The target is an HPt domain-containing protein from a BD1-7 clade bacterium.

Target sequence: MTQPTVDDLALKELRAIMGEDFQLLVDTFVQDSQVRIESIKQAIEGLDAEALRVAAHSFKGSALNLSAGKLTELCRQLEQKGRDGTLEGAAQILMDIRTEYDAVRAHLRAE

Starting binder sequence: MEEEEDREEFSEVLELVIRKAEGDGPFHVKFFILLLRRLEKLSGGDEEIKREVEEIIEALERNRDVDEISEEIIERLRRIRRRQ

A model of the two together, with the target as the first chain:
């Protein structure tokens, strides 16, 4: 089963609850995500599995709050690698994260 | 603005805030603050709830880089819920 980029029903509820502040929420998520992606990149380059775990855990929480299931799962995988003390395969997952994040961002801004 | 509609939205936002309180990271805190600002807008003329919510927001803004929402703040929100 293919996970959706974002759960549209959950996003509709969030948009209704936030009202005019929804755009600020989206802008804040985008800004935070760019910081998280850079932190993950630096953790991988520095071979710092604990930094990877921390950054991936944070990004996972952000993605979960917006019901971005595929992004959440990719972040979970990086978090697990950090827990396991390994960077092996992490660069590929980060590339998949960049691709999925672009899709999430486009979806949030199309609404 | 209809007072009944604002009360219903307040309850919905409060439930979302409590449901989302578990989590961490700078976006989670920023997300939580945004929800709290929505809650404040919906508090209407209840100055005690407005002051309580503003106090929580100020505490969170001083600590935007913390990874999680404190249990004390969560309990304050639960007390607000119980009074509704």
């Amino acid at each position: 089963m293919t996970q959706p980029t974002v759960d549209d029903l959950a996003l509709k509820e969030l948009r209704a609850i936030m009202g005019e502040d929804f755009q600020l929420l989206v802008d804040t998520f985008v800004q935070d995500s760019q910081v998280r992606i850079e932190s993950i990149k630096q953790a991988i380059e520095g071979l710092d599995a604990e930094a990877l775990r921390v950054a991936a855990h944070s990004f996972k929480g952000s993605a979960l709050n917006l019901s971005a299931g595929k992004l959440t799962e990719l972040c979970r995988q990086l978090e697990q690698k950090g827990r396991d003390g390994t960077l092996e395969g992490a660069a590929q997952i980060l590339m998949d994260i960049r691709t999925e994040y672009d899709a999430v961002r486009a979806h949030l801004r199309a609404e | 603005m209809e007072e009944e509609e604002d009360r219903e939205e307040f309850s919905e936002v409060l439930e979302l805030v409590i449901r989302k309180a578990e989590g961490d990271g700078p976006f989670h805190v920023k997300f939580f603050i945004l929800l709290l600002r929505r809650l404040e807008k919906l508090s209407g003329g209840d100055e005690e709830i407005k002051r309580e919510v503003e106090e929580i927001i100020e505490a969170l803004e001083r600590n935007r880089d913390v990874d999680e929402i404190s249990e004390e703040i969560i309990e304050r929100l639960r007390r607000i819920r119980r009074r509704q």

The site is mostly helical. Target residues L14, I17, M18, L24 and L25 form a hydrophobic patch, bordered by the acidic E13, E20, D21 and D32 and by a more polar stretch from H57 to N65. The binder, an 84-residue minibinder, meets it with helix 1, helix 2 and the loop between them. All structures here are predicted, and each binding outcome is computed from them rather than measured. Every trial places a substitution in the parent sequence, the best binder so far.

Trial 1. Mutant F31→W; predicted target binding diminished. In the parent sequence, F31 on helix 2 rests against target L14, L25 and N65. With tryptophan the complex has no reliable pose, so new contacts cannot be read, though the larger ring may simply not fit. F31 stays.

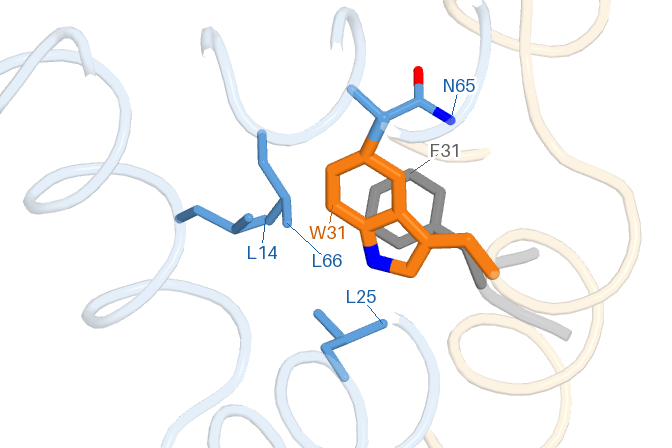
F31→W beside target L14, L25, N65 and L66, with the old side chain gray, the new one orange and target residues blue. These views use one predicted model apiece and draw its polar contacts as dashes; the text follows the consensus of the predictions, so the two can differ.

Trial 2. The L16→Y variant is predicted to bind the target far better. Leucine at this helix 1 position contacts only target I17, whereas tyrosine spans E13, L14 and I17, probably covering more of the patch with its broad ring. Elsewhere, binder K30 gains a salt bridge to target D32, and binder R38 a hydrogen bond to the backbone of target M18. Y16 enters the parent sequence.

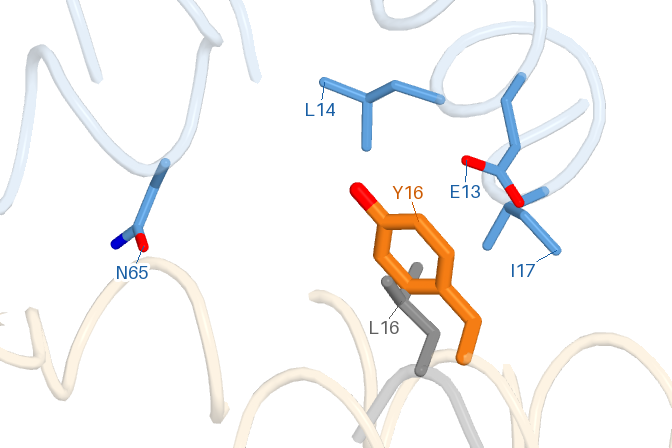
L16→Y with target E13, L14, I17 and N65.

Trial 3. Logged L35→F. Predicted affinity for the target: maintained. On helix 2, leucine touches target M18, and phenylalanine adds L14 and L25. Binder F31, however, gives up those same two residues and shifts toward target T28, F29 and S62. The rings appear to compete for one surface, leaving little net gain. L35 stays.

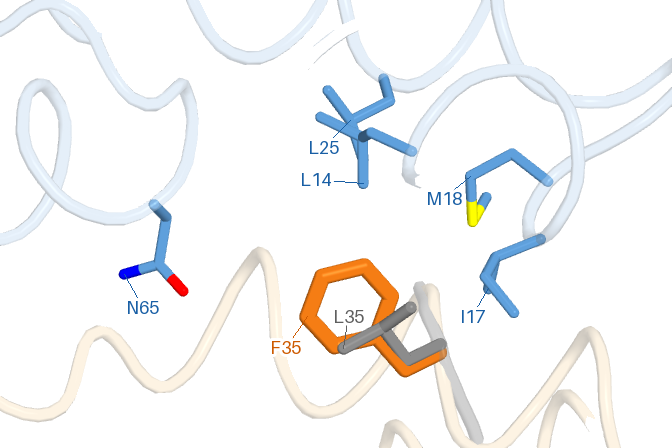
L35→F among target L14, I17, M18, L25 and N65.

Trial 4. Mutant L35→I; modelled target binding preserved. Isoleucine lies against target M18 just as leucine does, and binder F31 picks up target L66. A differently branched hydrophobic side chain of the same size seems to serve equally well. The parent sequence is unchanged.

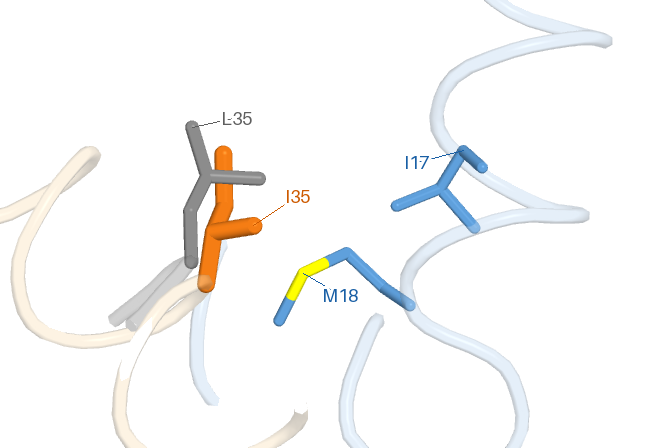
L35→I near target I17 and M18.

Trial 5. The R38→H variant is expected to bind the target worse. Arginine on helix 2 leans on target M18 and hydrogen-bonds to the backbone of I17 and M18, at the end of a target helix. Histidine keeps the packing and the I17 bond but trades the M18 bond for one to target D21. Shorter and mostly neutral, it probably suits this helix end and its acidic neighbors less well. R38 stays.

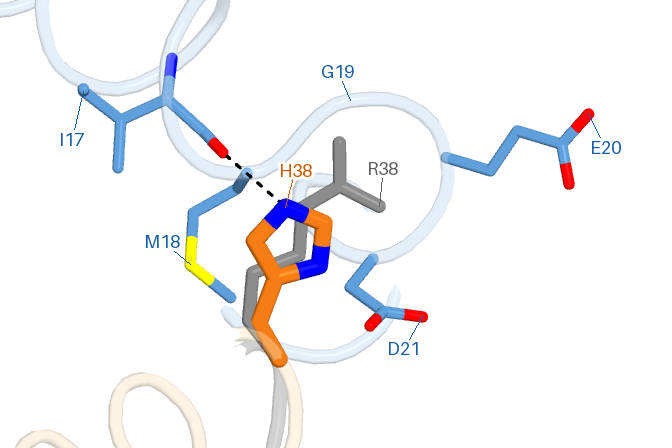
R38→H with the target stretch from I17 to D21.

Trial 6. Logged K41→R. Computed affinity for the target: about the same. Lysine on helix 2 forms salt bridges with target E20 and D21, while arginine pairs with D21 alone. Positive charge near this acidic pair may matter more than the exact pairing. The parent sequence keeps K41.

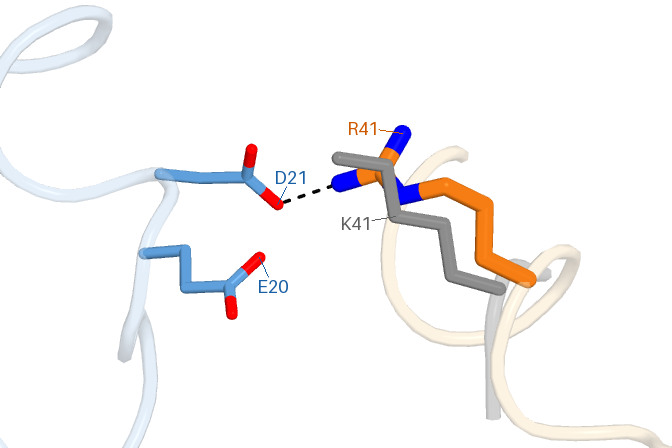
K41→R beside target E20 and D21.

Trial 7. Mutant V13→A; predicted target binding enhanced. Both side chains touch target I17 from helix 1, so the local contact does not explain the gain. Binder F31 adds target L66 and binder R38 gains a salt bridge to target E20, while binder P26 and L35 ease off target L64 and M18, respectively. Alanine, smaller and more helix-friendly, may let the binder settle differently. A13 is carried forward with Y16.

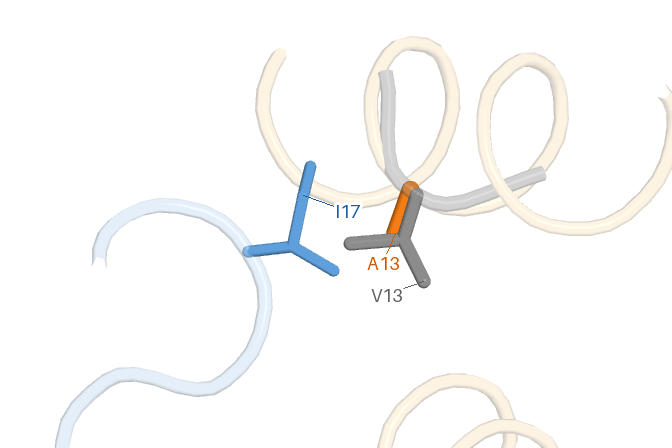
V13→A next to target I17.

Trial 8. The L35→A variant is predicted to bind the target far worse. In the current parent sequence L35 only grazes target L14 and M18, and alanine grazes M18 alone. Binder P26 loses target H57, and binder R38 its salt bridge to target E20. Such faint direct contacts cannot account for so large a drop. Since phenylalanine and isoleucine are tolerated in the earlier parent sequence, hydrophobic bulk here may support the packing behind the interface. L35 stays.

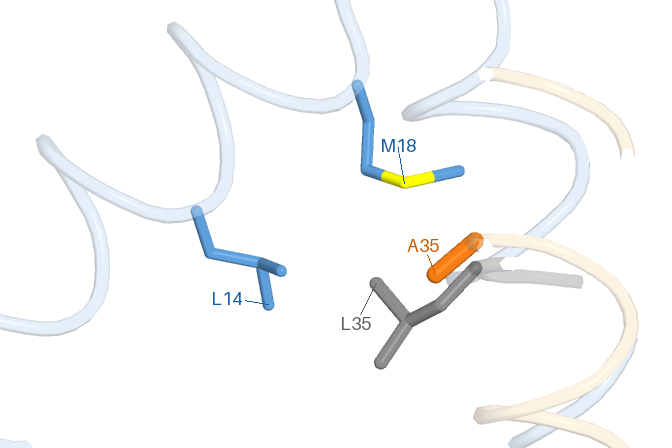
L35→A near target L14 and M18.

Trial 9. Logged H28→S. Modelled affinity for the target: improved. In the parent sequence this loop histidine hydrogen-bonds to target D32 and presses against D32 and S62, whereas serine only brushes D32, S62 and N65. Binder D65, in another loop, gains a salt bridge to target R36 and a hydrogen bond to target S58, though binder F31 loses target L66. Removing the ring may give the D65 loop room to approach. S28 joins the parent sequence.

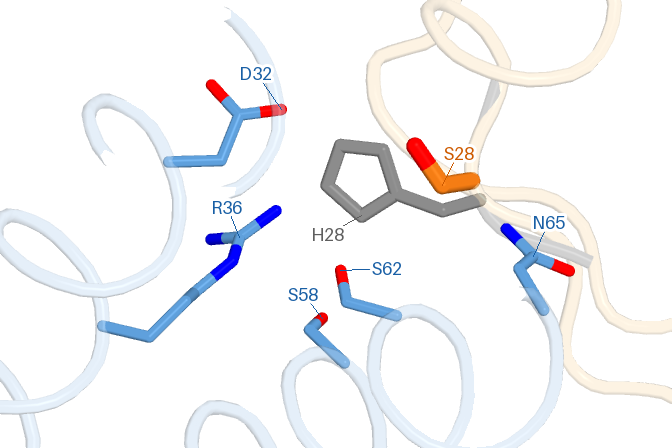
H28→S with target D32, R36, S58, S62 and N65.

Trial 10. Mutant Y16→F; computed target binding diminished. Phenylalanine covers target E13, L14 and I17 as tyrosine does. Binder K30 adds packing against target D32, but binder D65 loses target R36 and S58. The hydroxyl appears to matter, although no hydrogen bond from it shows why. Y16 stays.

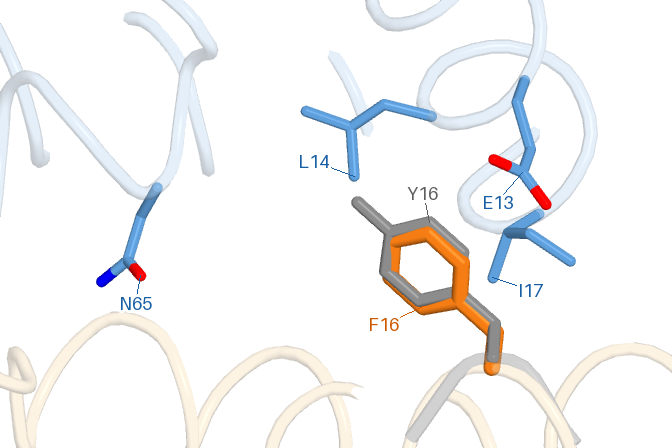
Y16→F beside target E13, L14, I17 and N65.

Trial 11. The E12→R variant is expected to bind the target about as well. Either side chain on helix 1 merely skims target I17. The charge reversal creates no salt bridge with the target, which suggests a peripheral position. The parent sequence keeps E12.

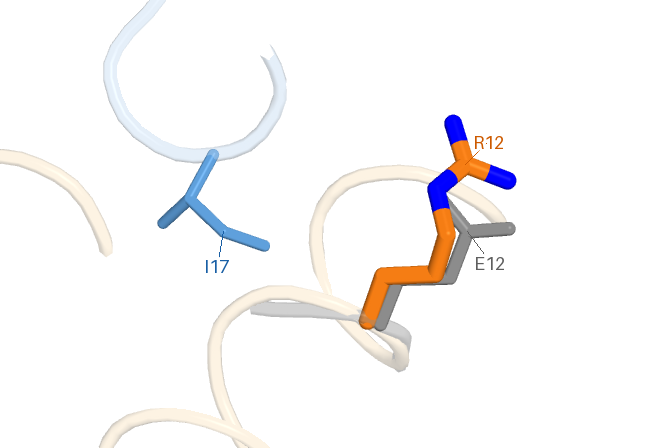
E12→R near target I17.

Trial 12. Logged P26→E. Predicted affinity for the target: worsened. The loop proline nestles against target H57, K60 and G61. Glutamate keeps H57 and forms a salt bridge with K60 but leaves G61, and binder D65 loses target R36 and S58. The new charge pair apparently cannot replace a compact ring that both packs and restrains the loop. P26 stays.

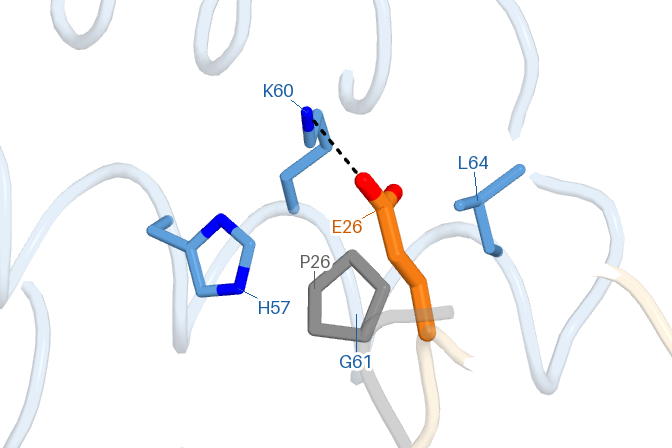
P26→E with target H57, K60, G61 and L64.

Trial 13. Mutant G25→I; modelled target binding diminished. Glycine makes only a glancing contact with target L64, and isoleucine finds no lasting partner. Neighboring binder P26 comes off target H57 and G61, and binder D65 loses its salt bridge to target R36. The loop may need a backbone shape that is easy for glycine and strained for a β-branched residue. G25 stays.

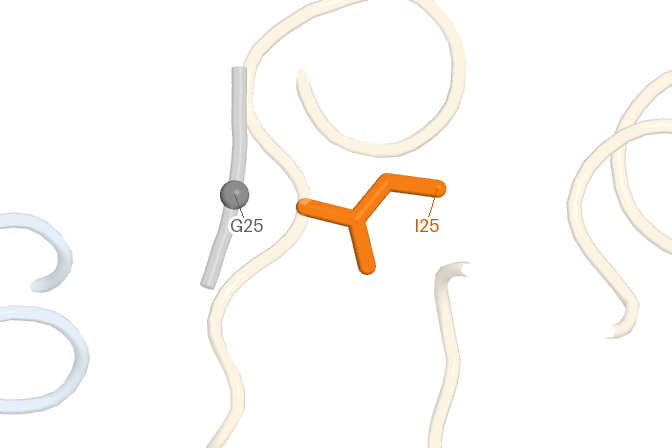
G25→I, with no target residue close enough to be drawn.

Trial 14. The L34→N variant is predicted to bind the target worse. Leucine on helix 2 sits against target L24, L25 and T28. Asparagine still meets both leucines and hydrogen-bonds to T28, but placing an amide on a nonpolar surface likely costs more than that bond returns. The binder's S28 backbone gains a hydrogen bond to target N65 and its R38 touches target D21, while its D65 loses target R36 and S58. L34 stays.

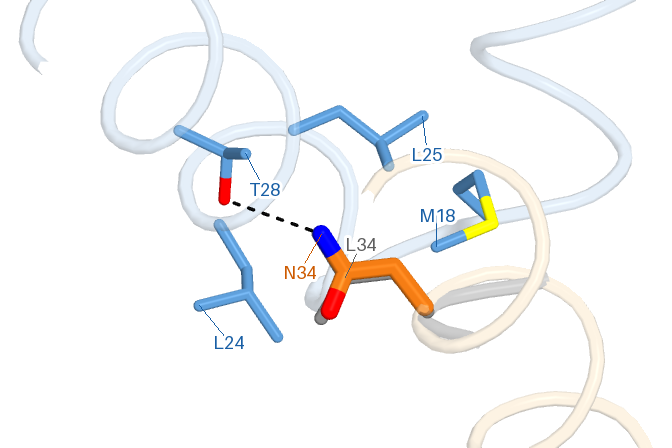
L34→N among target M18, L24, L25 and T28.

Trial 15. Logged F31→V. Computed affinity for the target: worsened. Where phenylalanine packs against target L14, L25 and N65, valine scarcely reaches L25 and N65, probably leaving the space underfilled. Binder L35 and R38 pick up packing with target M18 and D21, respectively, but binder K30 loses target T28, and binder D65 loses target R36 and S58. F31 stays.

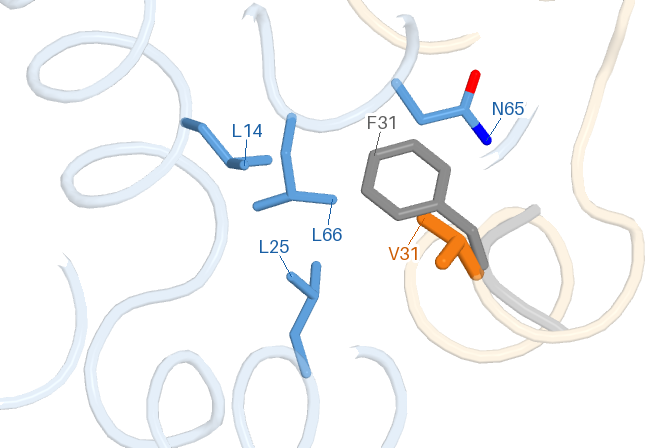
F31→V with target L14, L25, N65 and L66.

Trial 16. Mutant L42→E; predicted target binding diminished. Leucine on helix 2 lightly touches target I17, and glutamate holds no consistent contact. Adjacent binder K41 loses its salt bridge to target E20, and binder D65 again loses target R36 and S58. Added negative charge may weaken the attraction to the target's acidic edge, or losing leucine may disturb the binder's own packing. L42 stays.

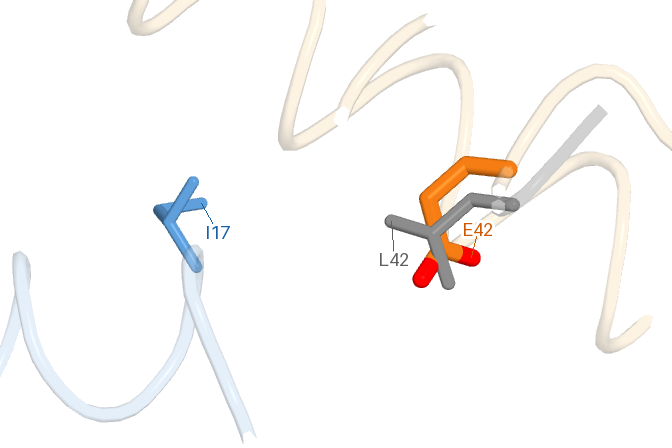
L42→E near target I17.

Trial 17. The F31→E variant is expected to bind the target worse. Glutamate keeps target L25 and exchanges L14 and N65 for F29 and a hydrogen bond to S62, but it brings negative charge close to target D32. Repulsion and the cost of burying a carboxylate plausibly outweigh that bond. Binder L35 regains target M18, while binder P26 loses target H57 and G61, and binder R38 loses target E20. F31 stays.

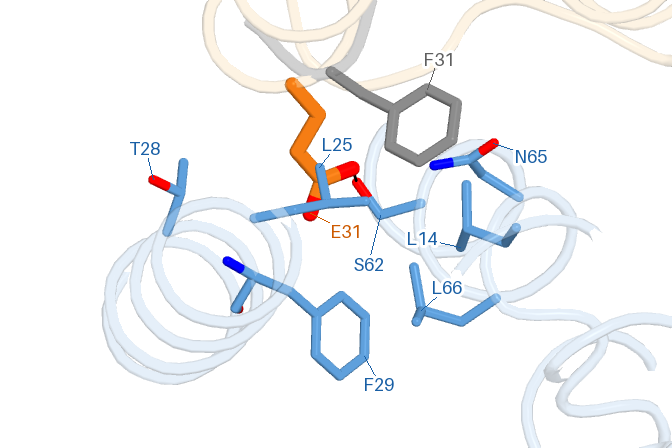
F31→E among target L14, L25, F29, S62 and N65.

Trial 18. Logged R64→K. Modelled affinity for the target: maintained. This loop arginine lies against target R36 despite their like charges, and lysine makes no persistent target contact. Lost packing and relieved repulsion may roughly cancel. The parent sequence keeps R64.

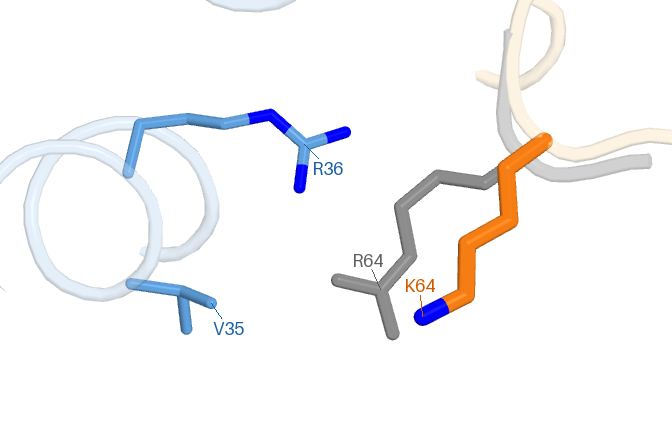
R64→K beside target V35 and R36.

The best design overall is V13→A + L16→Y + H28→S. It is predicted to bind far better than the starting binder, and its interface is modelled with confidence.

Final binder sequence: MEEEEDREEFSEALEYVIRKAEGDGPFSVKFFILLLRRLEKLSGGDEEIKREVEEIIEALERNRDVDEISEEIIERLRRIRRRQ

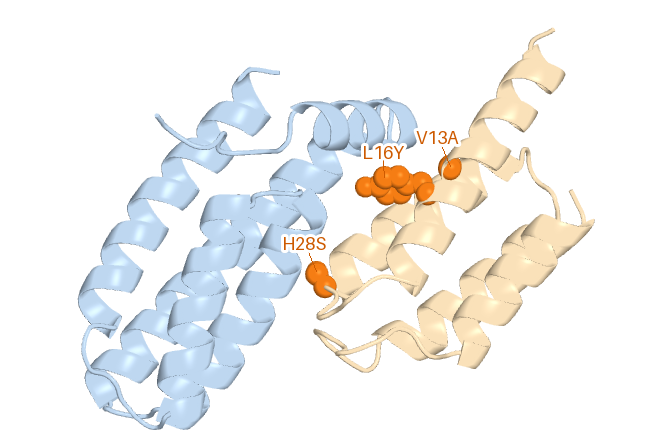
The whole final complex, with the target pale blue, the binder pale orange and the side chains that differ from the start as orange spheres.

The predictions favor a binder that covers the target's hydrophobic patch with well-sized side chains. Binder position 16 does best as tyrosine, lying across target E13, L14 and I17. Position 31 prefers phenylalanine against target L14, L25 and N65 over the larger, smaller and charged alternatives tried, and position 34 prefers leucine to a polar amide. Position 35 appears to need hydrophobic bulk even when it hardly meets the target. At binder positions 13 and 28, the smaller alanine and serine are favored, possibly because they let other contacts form.

Around that patch, the models favor positive charge facing the target's acids. Binder R38 caps the backbone of target I17 and M18 and, with lysine or arginine at 41, faces target E20 and D21. Binder R19 and K30 pair with target E13 and D32, and binder D65 with target R36 and S58, although no trial tests these positions directly. The D65 contacts vanish in many weaker variants, so they may reflect how the whole binder sits. In the binder loop, G25 and P26 are favored, with the proline against target H57, K60 and G61. The predictions argue against glutamate at binder positions 26, 31 and 42, isoleucine at 25, histidine at 38 and especially alanine at 35, and against giving up good nonpolar packing for a single new hydrogen bond or salt bridge.